Student: The target is ribonuclease P protein component 4, from an unclassified Candidatus Micrarchaeota archaeon.

Target sequence: MQKRRDSKITIVVRERVEILLSEAHKIAKSNLVRAKRYIKLARRLAEKYRVRFTRVQKMHFCKKCNTPFVPGHNVKIGFDLRAHQIIYECKNCRAVIKFPYKKRKLHKQ

Starting nanobody, numbered sequentially along the chain: DVQLQASGGGSVQAGGSLRLSCVASQNLGAINPMGWYRQVPGSQRERVALIIGDGKAYAGSVEGRFTISRDNAKNSIYLQMNNLKPEDSAVYYCRAETFRVYWGQGTQVTVSS

Modelled complex:
Amino acid sequence: MQKRRDSKITIVVRERVEILLSEAHKIAKSNLVRAKRYIKLARRLAEKYRVRFTRVQKMHFCKKCNTPFVPGHNVKIGFDLRAHQIIYECKNCRAVIKFPYKKRKLHKQ
Amino acid sequence: DVQLQASGGGSVQAGGSLRLSCVASQNLGAINPMGWYRQVPGSQRERVALIIGDGKAYAGSVEGRFTISRDNAKNSIYLQMNNLKPEDSAVYYCRAETFRVYWGQGTQVTVSS
């Protein structure tokens, strides 16, 4: 795949998105309403500037209700080994979200 | 940036046990995938165990003998390796995935007959 050259704006937007996801995660247990708002803002910012979330960033929140996921609290995480999928169940809205998991890659040192 | 420090390797006779540790330089959060990989010279690096939140998965060759665990207060994951076999000999690497992939420097495990 060809690498896309990032603009200065894209770099800043990625940093802002990362901060919003982190802040949402910090307050997810104590202030869910504000945590969801941070997730919503991160998604709107990413959409506006056409910045894609990475797979792991998508694992940080429920795409259906914007709940920041906190393992052991508001999400059940399991594995479907036959389908090579990670299964997330959001306890806030009951959505089931599946993430493909590829076999190990060769390590680059 | 995140740094991962792997330790706990060593030499042991077959049937023995070892416990590997991987300490992250900062809190990565349980939602971020972490795991253990191993490599024998001349071979591809293979996944041994994966932990995400409370979810755990193992390679078939180690299931029932190895246990991955996490201590969030210490920013650490562990691999308890029981009933070790000579084919478990390898360099073991810890891996963390946030928006970037981080690898530890590896720790050698040698199991003699």
């Amino acid at each position: 795949m060809q690498k896309r050259r990032d603009s200065k704006i894209t770099i800043v937007v990625r940093e802002r998105v990362e901060i919003l996801l982190s802040e949402a995660h910090k307050i997810a247990k104590s202030n869910l309403v504000r945590a969801k708002r941070y997730i919503k803002l991160a998604r709107r910012l990413a959409e506006k500037y056409r910045v894609r979330f990475t797979r792991v960033q998508k694992m940080h929140f429920c795409k259906k209700c914007n709940t920041p996921f906190v393992p052991g609290h508001n999400v059940k995480i399991g594995f479907d080994l036959r389908a090579h999928q990670i299964i997330y169940e959001c306890k806030n809205c009951r959505a089931v979200i599946k993430f493909p998991y590829k076999k190990r890659k060769l390590h680059k040192q | 940036d995140v740094q991962l420090q792997a330790s706990g390797g060593g030499s042991v006779q077959a049937g023995g046990s070892l416990r590997l540790s991987c300490v992250a330089s900062q809190n990565l959060g349980a939602i971020n995938p972490m795991g253990w990989y191993r490599q024998v010279p001349g071979s591809q690096r293979e996944r041994v165990a994966l932990i995400i939140g409370d979810g755990k998965a193992y390679a078939g060759s180690v299931e029932g003998r190895f246990t991955i665990s996490r201590d969030n207060a210490k920013n650490s994951i562990y691999l308890q390796m029981n009933n070790l076999k000579p084919e478990d000999s390898a360099v073991y690497y810890c891996r963390a995935e946030t928006f970037r992939v981080y690898w530890g420097q590896g720790t050698q495990v040698t199991v003699s007959s």

Tutor: Every structure here is computed, and every verdict on binding comes from those models, not from measurement.

Student: Is the N32L/I52Q variant a weaker or stronger partner for the target?

Tutor: Much weaker, the prediction suggests, with no reliable pose. Originally, N32 in the binder's CDR1 hydrogen-bonds to target H60, and I52 in CDR2 rests against target I77, F79 and I86. Leucine cannot make that bond, and polar glutamine probably suits that greasy patch poorly. We keep the starting design.

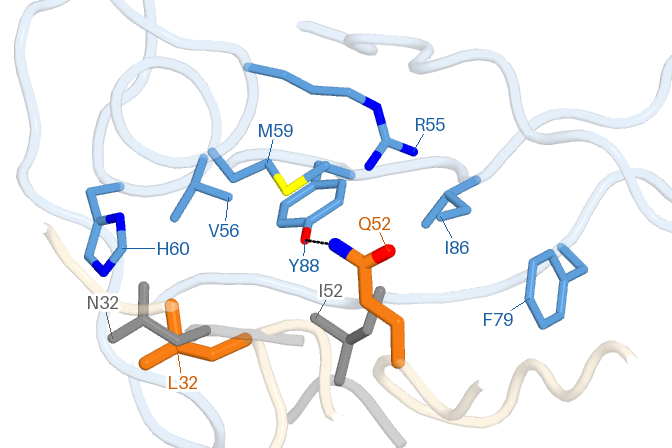
I52Q and N32L near target H60, F79 and I86, with old side chains gray, new ones orange and target residues blue. Each close-up shows one of several predicted models, with close polar atoms joined by dashes; the text goes by what most predictions agree on, which may be fewer bonds.

Student: I'm curious whether I31H/I52V holds the target more firmly than the starting design does.

Tutor: Yes, more firmly in the model, and it becomes the best design so far. Binder I31 only packs against target H60, P71 and Y88. Histidine keeps those contacts and adds hydrogen bonds to target Y88 and the backbone of M59 and F69. The smaller V52 retains its hydrophobic neighbors and gains target Y88 as the pose shifts. The new bonds plausibly help, but either mutation may contribute.

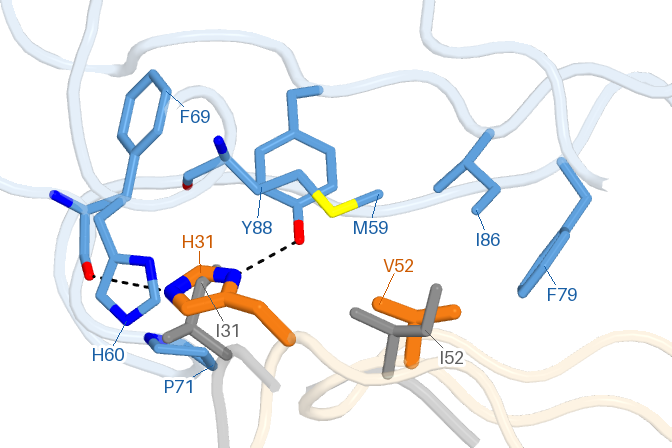
I31H and I52V with target M59, H60, F69, P71, F79, I86 and Y88.

Student: Could G29D/G55A weaken the interaction?

Tutor: Unlikely; it is predicted to strengthen it, so both carry forward. In CDR1, G29 has no lasting contact, whereas aspartate hydrogen-bonds to target H60. In CDR2, G55 only grazes target I77 and F79, and alanine's methyl group settles against both. The pose moves again.

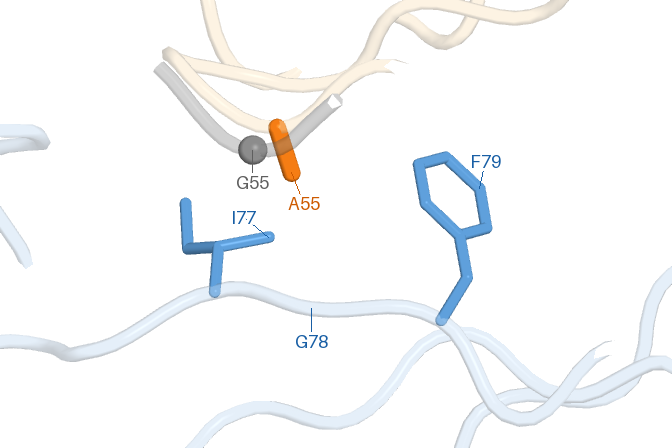
G55A beside target I77, G78 and F79.

Student: Does A30L/N32L/P33L/D54W make a weaker or stronger partner?

Tutor: Stronger, by prediction, making this the best design so far. Binder position 33 trades proline's contact with target M59 for leucine's with F79, I86 and Y101. In CDR2, W54 lies against target P71, which aspartate did not, and L30 keeps alanine's contact with that proline. Covering more nonpolar surface may explain the gain, though no mutation is isolated. Binder position 32 hardly meets the target either way. Since leucine is tolerated there now, I52Q looks the likelier culprit in the first round.

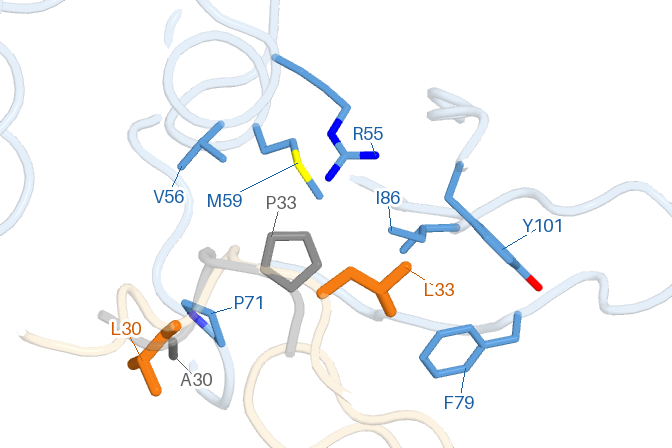
P33L and A30L with target M59, P71, F79, I86 and Y101.

Student: Does D29F/H31F leave the target bound more firmly than the best design so far?

Tutor: No, far less firmly, judging by a prediction that finds no dependable pose. Phenylalanine can replace neither D29's hydrogen bond to target H60 nor those of H31. This site seems to need polar atoms as well as a ring.

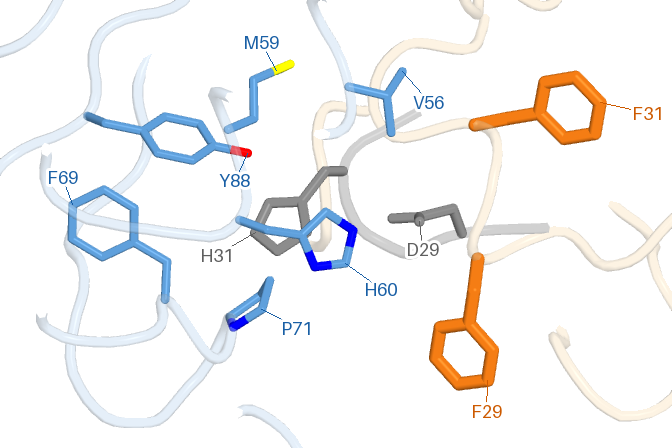
H31F and D29F, laid onto the earlier design's pose, near target M59, H60, F69 and Y88.

Student: Could H31P/L33F/R95S/R100S weaken the interaction?

Tutor: Yes, it likely weakens it greatly; no convincing pose emerges. Proline lacks H31's bonding groups, phenylalanine may crowd L33's place, and serine is probably too short for the bonds from R95, in CDR3, to the backbone of target K102 and K103. Binder R100 had little contact to lose. The blame cannot be divided.

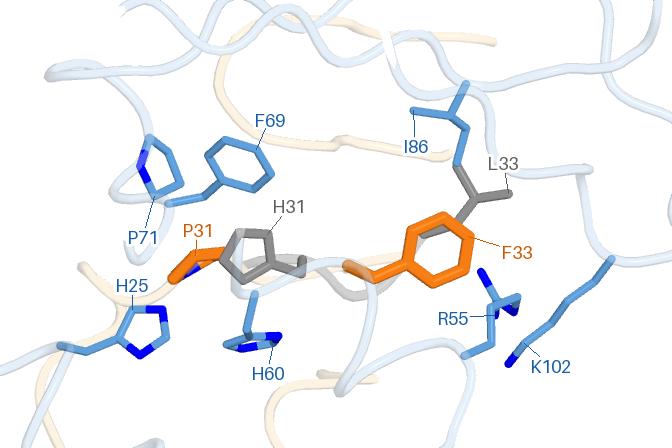
H31P and L33F among target H60, F69, P71 and I86.

Student: Is L32N/L33I a weaker or stronger partner?

Tutor: Weaker, the model indicates. Binder position 32 still only brushes target V56. I33 keeps target I86 and Y101 but loses F79, and binder V52 slips off target I86. Isoleucine branches nearer the backbone than leucine, which may fit this hydrophobic cluster less well.

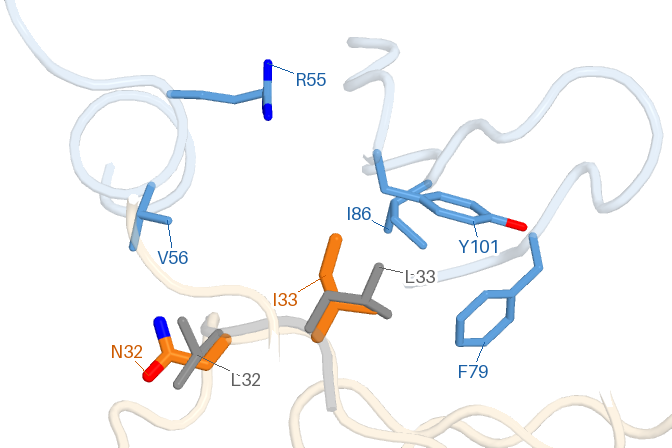
L33I and L32N with target V56, F79, I86 and Y101.

Student: I wonder whether I51T/W54F/A55T/R95P tightens the hold.

Tutor: No, the predicted hold is about as firm, so the best design so far stays. Binder F54 still covers target P71 and adds G72, while T55 hydrogen-bonds to the backbone of target I77 and touches F79. Binder position 51 remains marginal. However, P95 loses arginine's backbone bonds, and V52 loses target I77 and Y88. Gains and losses may cancel.

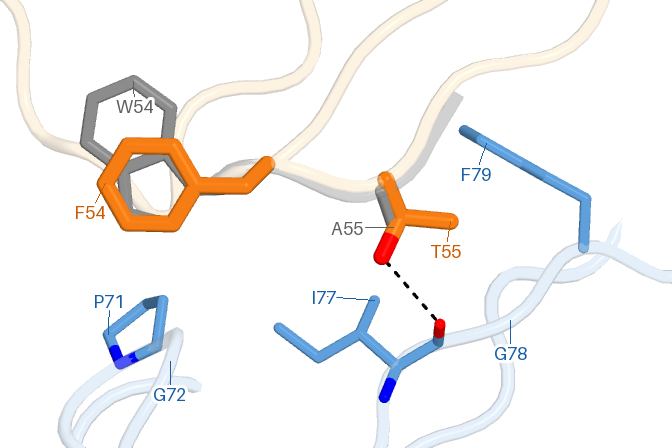
A55T and W54F near target P71, G72, I77 and F79.

Student: Could V52M/V101M weaken the interaction?

Tutor: Yes, a large weakening is predicted. Binder M52 reaches target M59 but gives up F79, and binder L33 loses target I86. In CDR3, M101 drops valine's contact with target K102. Methionine may be too long for position 52, though either change could matter.

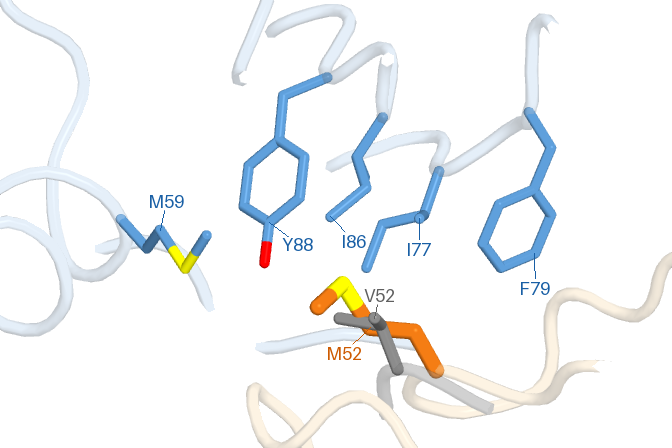
V52M among target M59, I77, F79, I86 and Y88.

Student: Is L50V/F99Q weaker or stronger?

Tutor: Neither, as modelled, so it is not kept. In CDR2, the shorter V50 holds target F79 but no longer reaches Y101. In CDR3, Q99 preserves the bond from its own backbone to target K102, touches target T54 and bonds to the backbone of target R55, perhaps compensating.

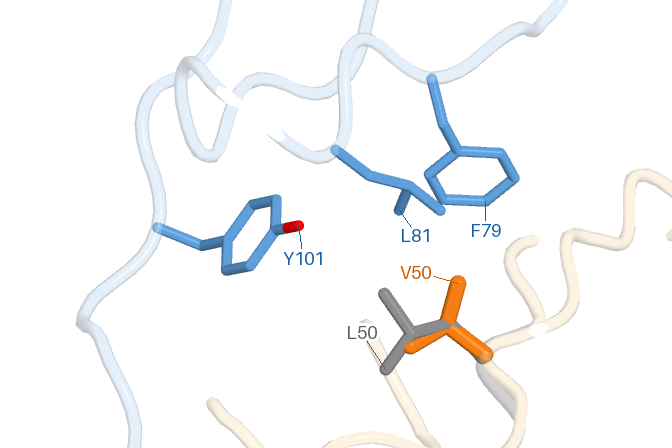
L50V beside target F79, L81 and Y101.

Student: Does G53Y/V101W grip the target more firmly than the best design so far?

Tutor: No, less firmly in the prediction. In CDR2, Y53 adds packing against target P71 and I77, while binder W101 leaves target K102 and only skims L106. The pose shifts, and binder H31 loses its bonds to the backbone of target M59 and F69. The added bulk may displace more valuable contacts than it creates.

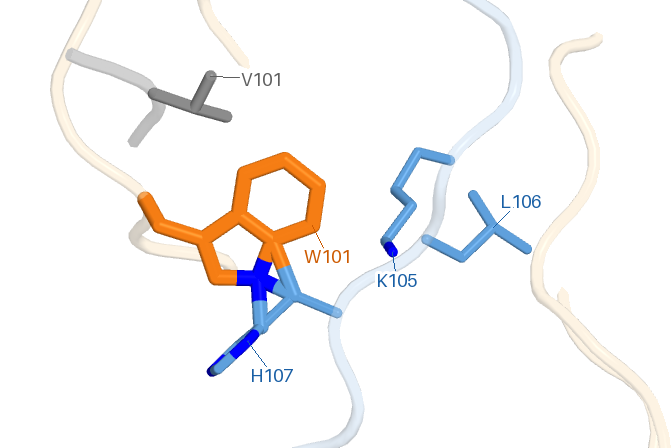
V101W near target K105, L106 and H107, with the old binder laid onto the new pose.

Student: Could D29S/L50T weaken the interaction?

Tutor: Yes, it is expected to weaken it sharply. Binder S29 loses the hydrogen bond to target H60, and T50 keeps target F79 but loses Y101. Valine shed that same Y101 contact with little net effect, so suspicion falls on losing aspartate, although threonine's polarity could also hurt.

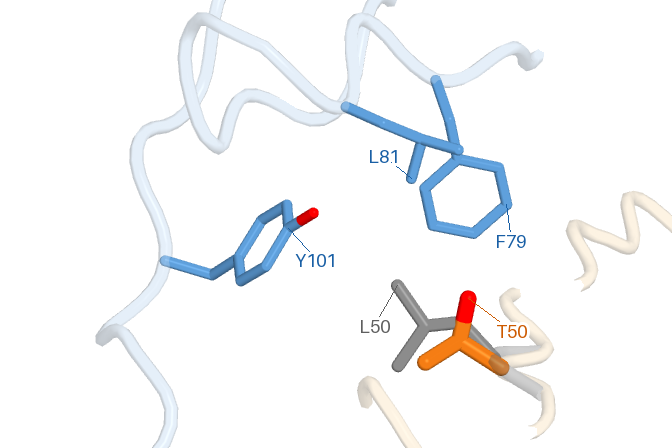
L50T beside target F79, L81 and Y101.

Student: Is V52M/T98Y a weaker or stronger partner?

Tutor: Far weaker, according to the model. Binder M52 again exchanges target F79 for M59. In CDR3, Y98 loses the bond that T98's backbone makes to target R55, and binder E97 loses its backbone bond and packing there too. The repeat casts more doubt on methionine without isolating it.

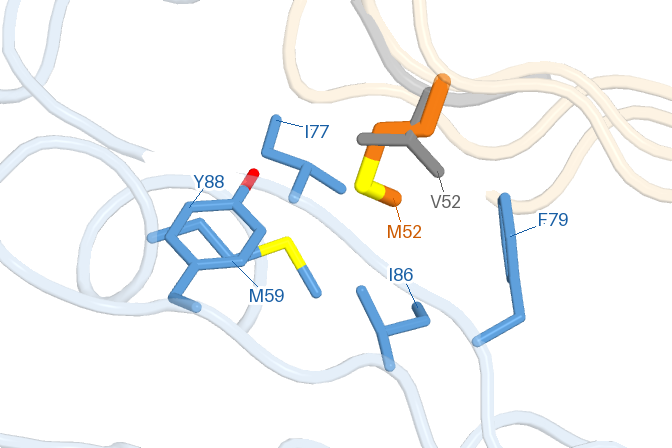
V52M with target M59, I77, F79, I86 and Y88.

Student: I'm curious whether R95T/F99L binds the target more firmly.

Tutor: No, about as firmly, by prediction, so nothing carries forward. Binder R95's bonds to target K102 and K103 disappear, as does F99's to K102, and neither replacement makes a stable contact. These bonds appear dispensable, which makes R95S a less likely cause of the sixth round's collapse.

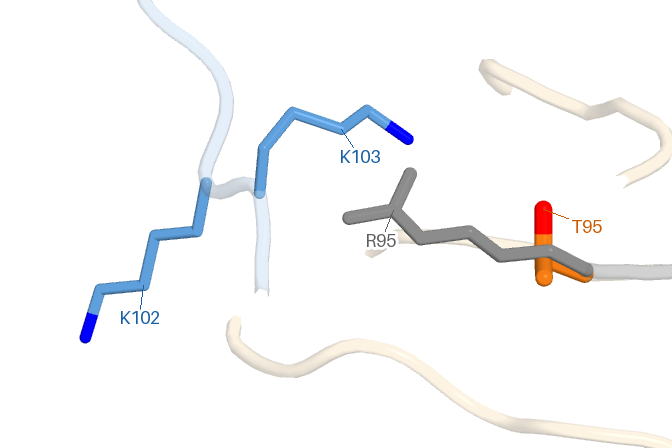
R95T near target K102 and K103.

Student: Could L33S/V52L weaken the interaction?

Tutor: Yes, probably severely, as the model yields no trustworthy pose. Binder L33 and V52 both rest on target F79 and I86. Serine removes hydrophobic bulk from one side of that patch, while leucine may overfill the other.

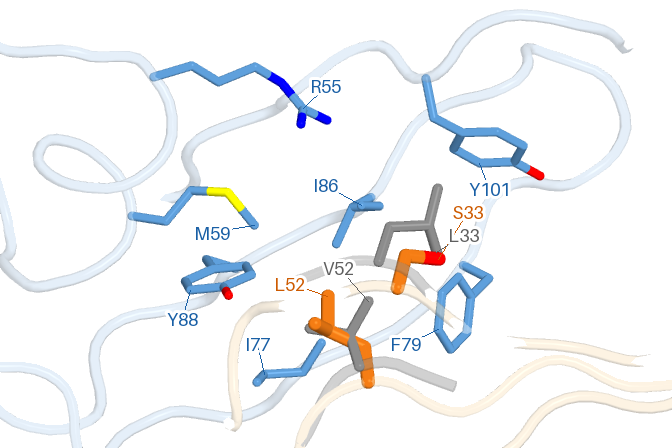
V52L and L33S among target I77, F79, I86, Y88 and Y101.

Student: Does D29F/L50V make a weaker or stronger partner?

Tutor: A much weaker one, in the prediction. Binder F29 loses hold of target H60, V50 again loses target Y101, and binder L33 leaves target F79. Those last losses also occurred with L50V/F99Q, which held level. That points to D29's hydrogen bond, unless Q99 was masking a cost.

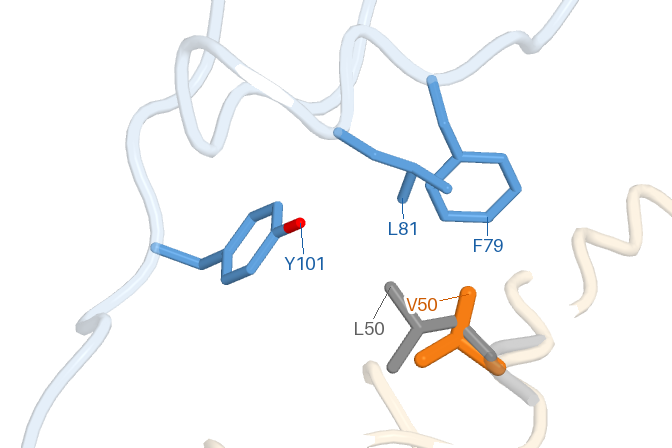
L50V with target F79, L81 and Y101.

Student: Does H31I/A55G hold the target more firmly than the best design so far?

Tutor: No, the computed hold is far looser, with no credible pose. Both mutations restore starting residues, removing H31's hydrogen bonds and the methyl group that binder A55 places against target I77. The later mutations may depend on these for positioning.

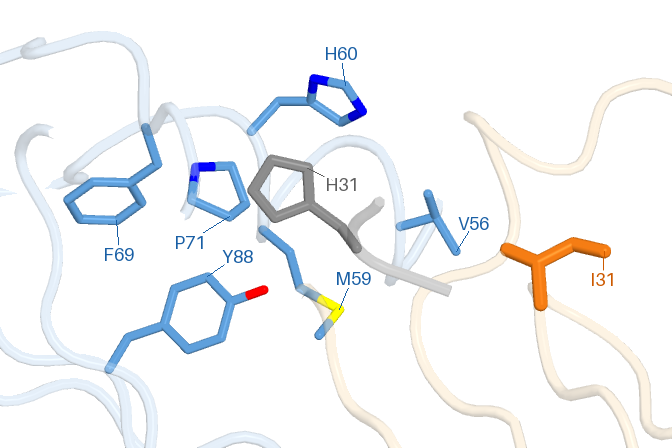
H31I, laid onto the earlier design's pose, near target M59, H60, F69 and Y88.

Student: Could V52L/A57F weaken the interaction?

Tutor: Yes, it likely weakens it a great deal. Binder L52 keeps valine's neighbors and adds target M59, and F57 in CDR2 touches target F79 and L81 as alanine does. Binder L50 loses target Y101, but the contacts hardly explain so large a drop. Crowding is one possibility.

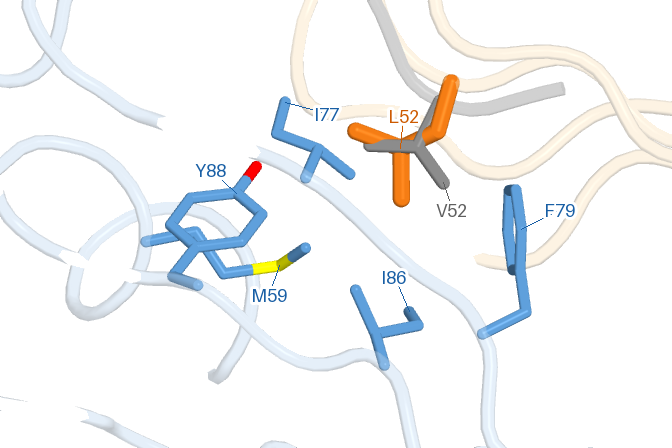
V52L among target M59, I77, F79, I86 and Y88.

Student: Which design is best overall?

Tutor: The fourth round's, carrying G29D/A30L/I31H/N32L/P33L/I52V/D54W/G55A. It has a confidently modelled interface and is predicted to bind far better than the start.

Final sequence: DVQLQASGGGSVQAGGSLRLSCVASQNLDLHLLMGWYRQVPGSQRERVALIVGWAKAYAGSVEGRFTISRDNAKNSIYLQMNNLKPEDSAVYYCRAETFRVYWGQGTQVTVSS

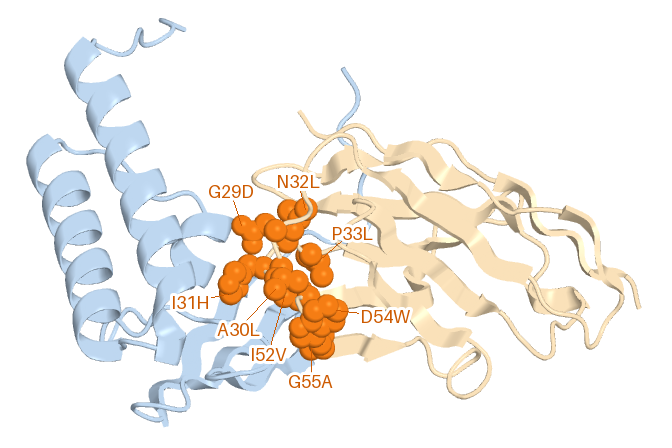
The final complex, target pale blue and binder pale orange, with side chains that differ from the start as orange spheres.

Student: What does this target want from a binder?

Tutor: The predictions favor a polar anchor beside a closely fitted hydrophobic patch, though mutations always came in groups, so individual roles are inferred. The anchor is binder D29, bonding to target H60, and H31, bonding to target Y88 and the backbone of M59 and F69. Against target I77, F79, I86 and Y101, they favor leucine at binder position 33, compact valine at 52, leucine or perhaps valine at 50, and small residues at 55 and 57. Binder L30 and an aromatic at 54 cover target P71. Binder E97 keeps a salt bridge to target R55 from the start, while positions 95 and 99 tolerate change.

They disfavor removing the hydrogen-bonding groups at binder 29 or 31, replacing leucine at 33, and putting glutamine, methionine or leucine at 52. Extra bulk at binder 53, 57, 98 or 101 also appears only in designs predicted to bind more weakly.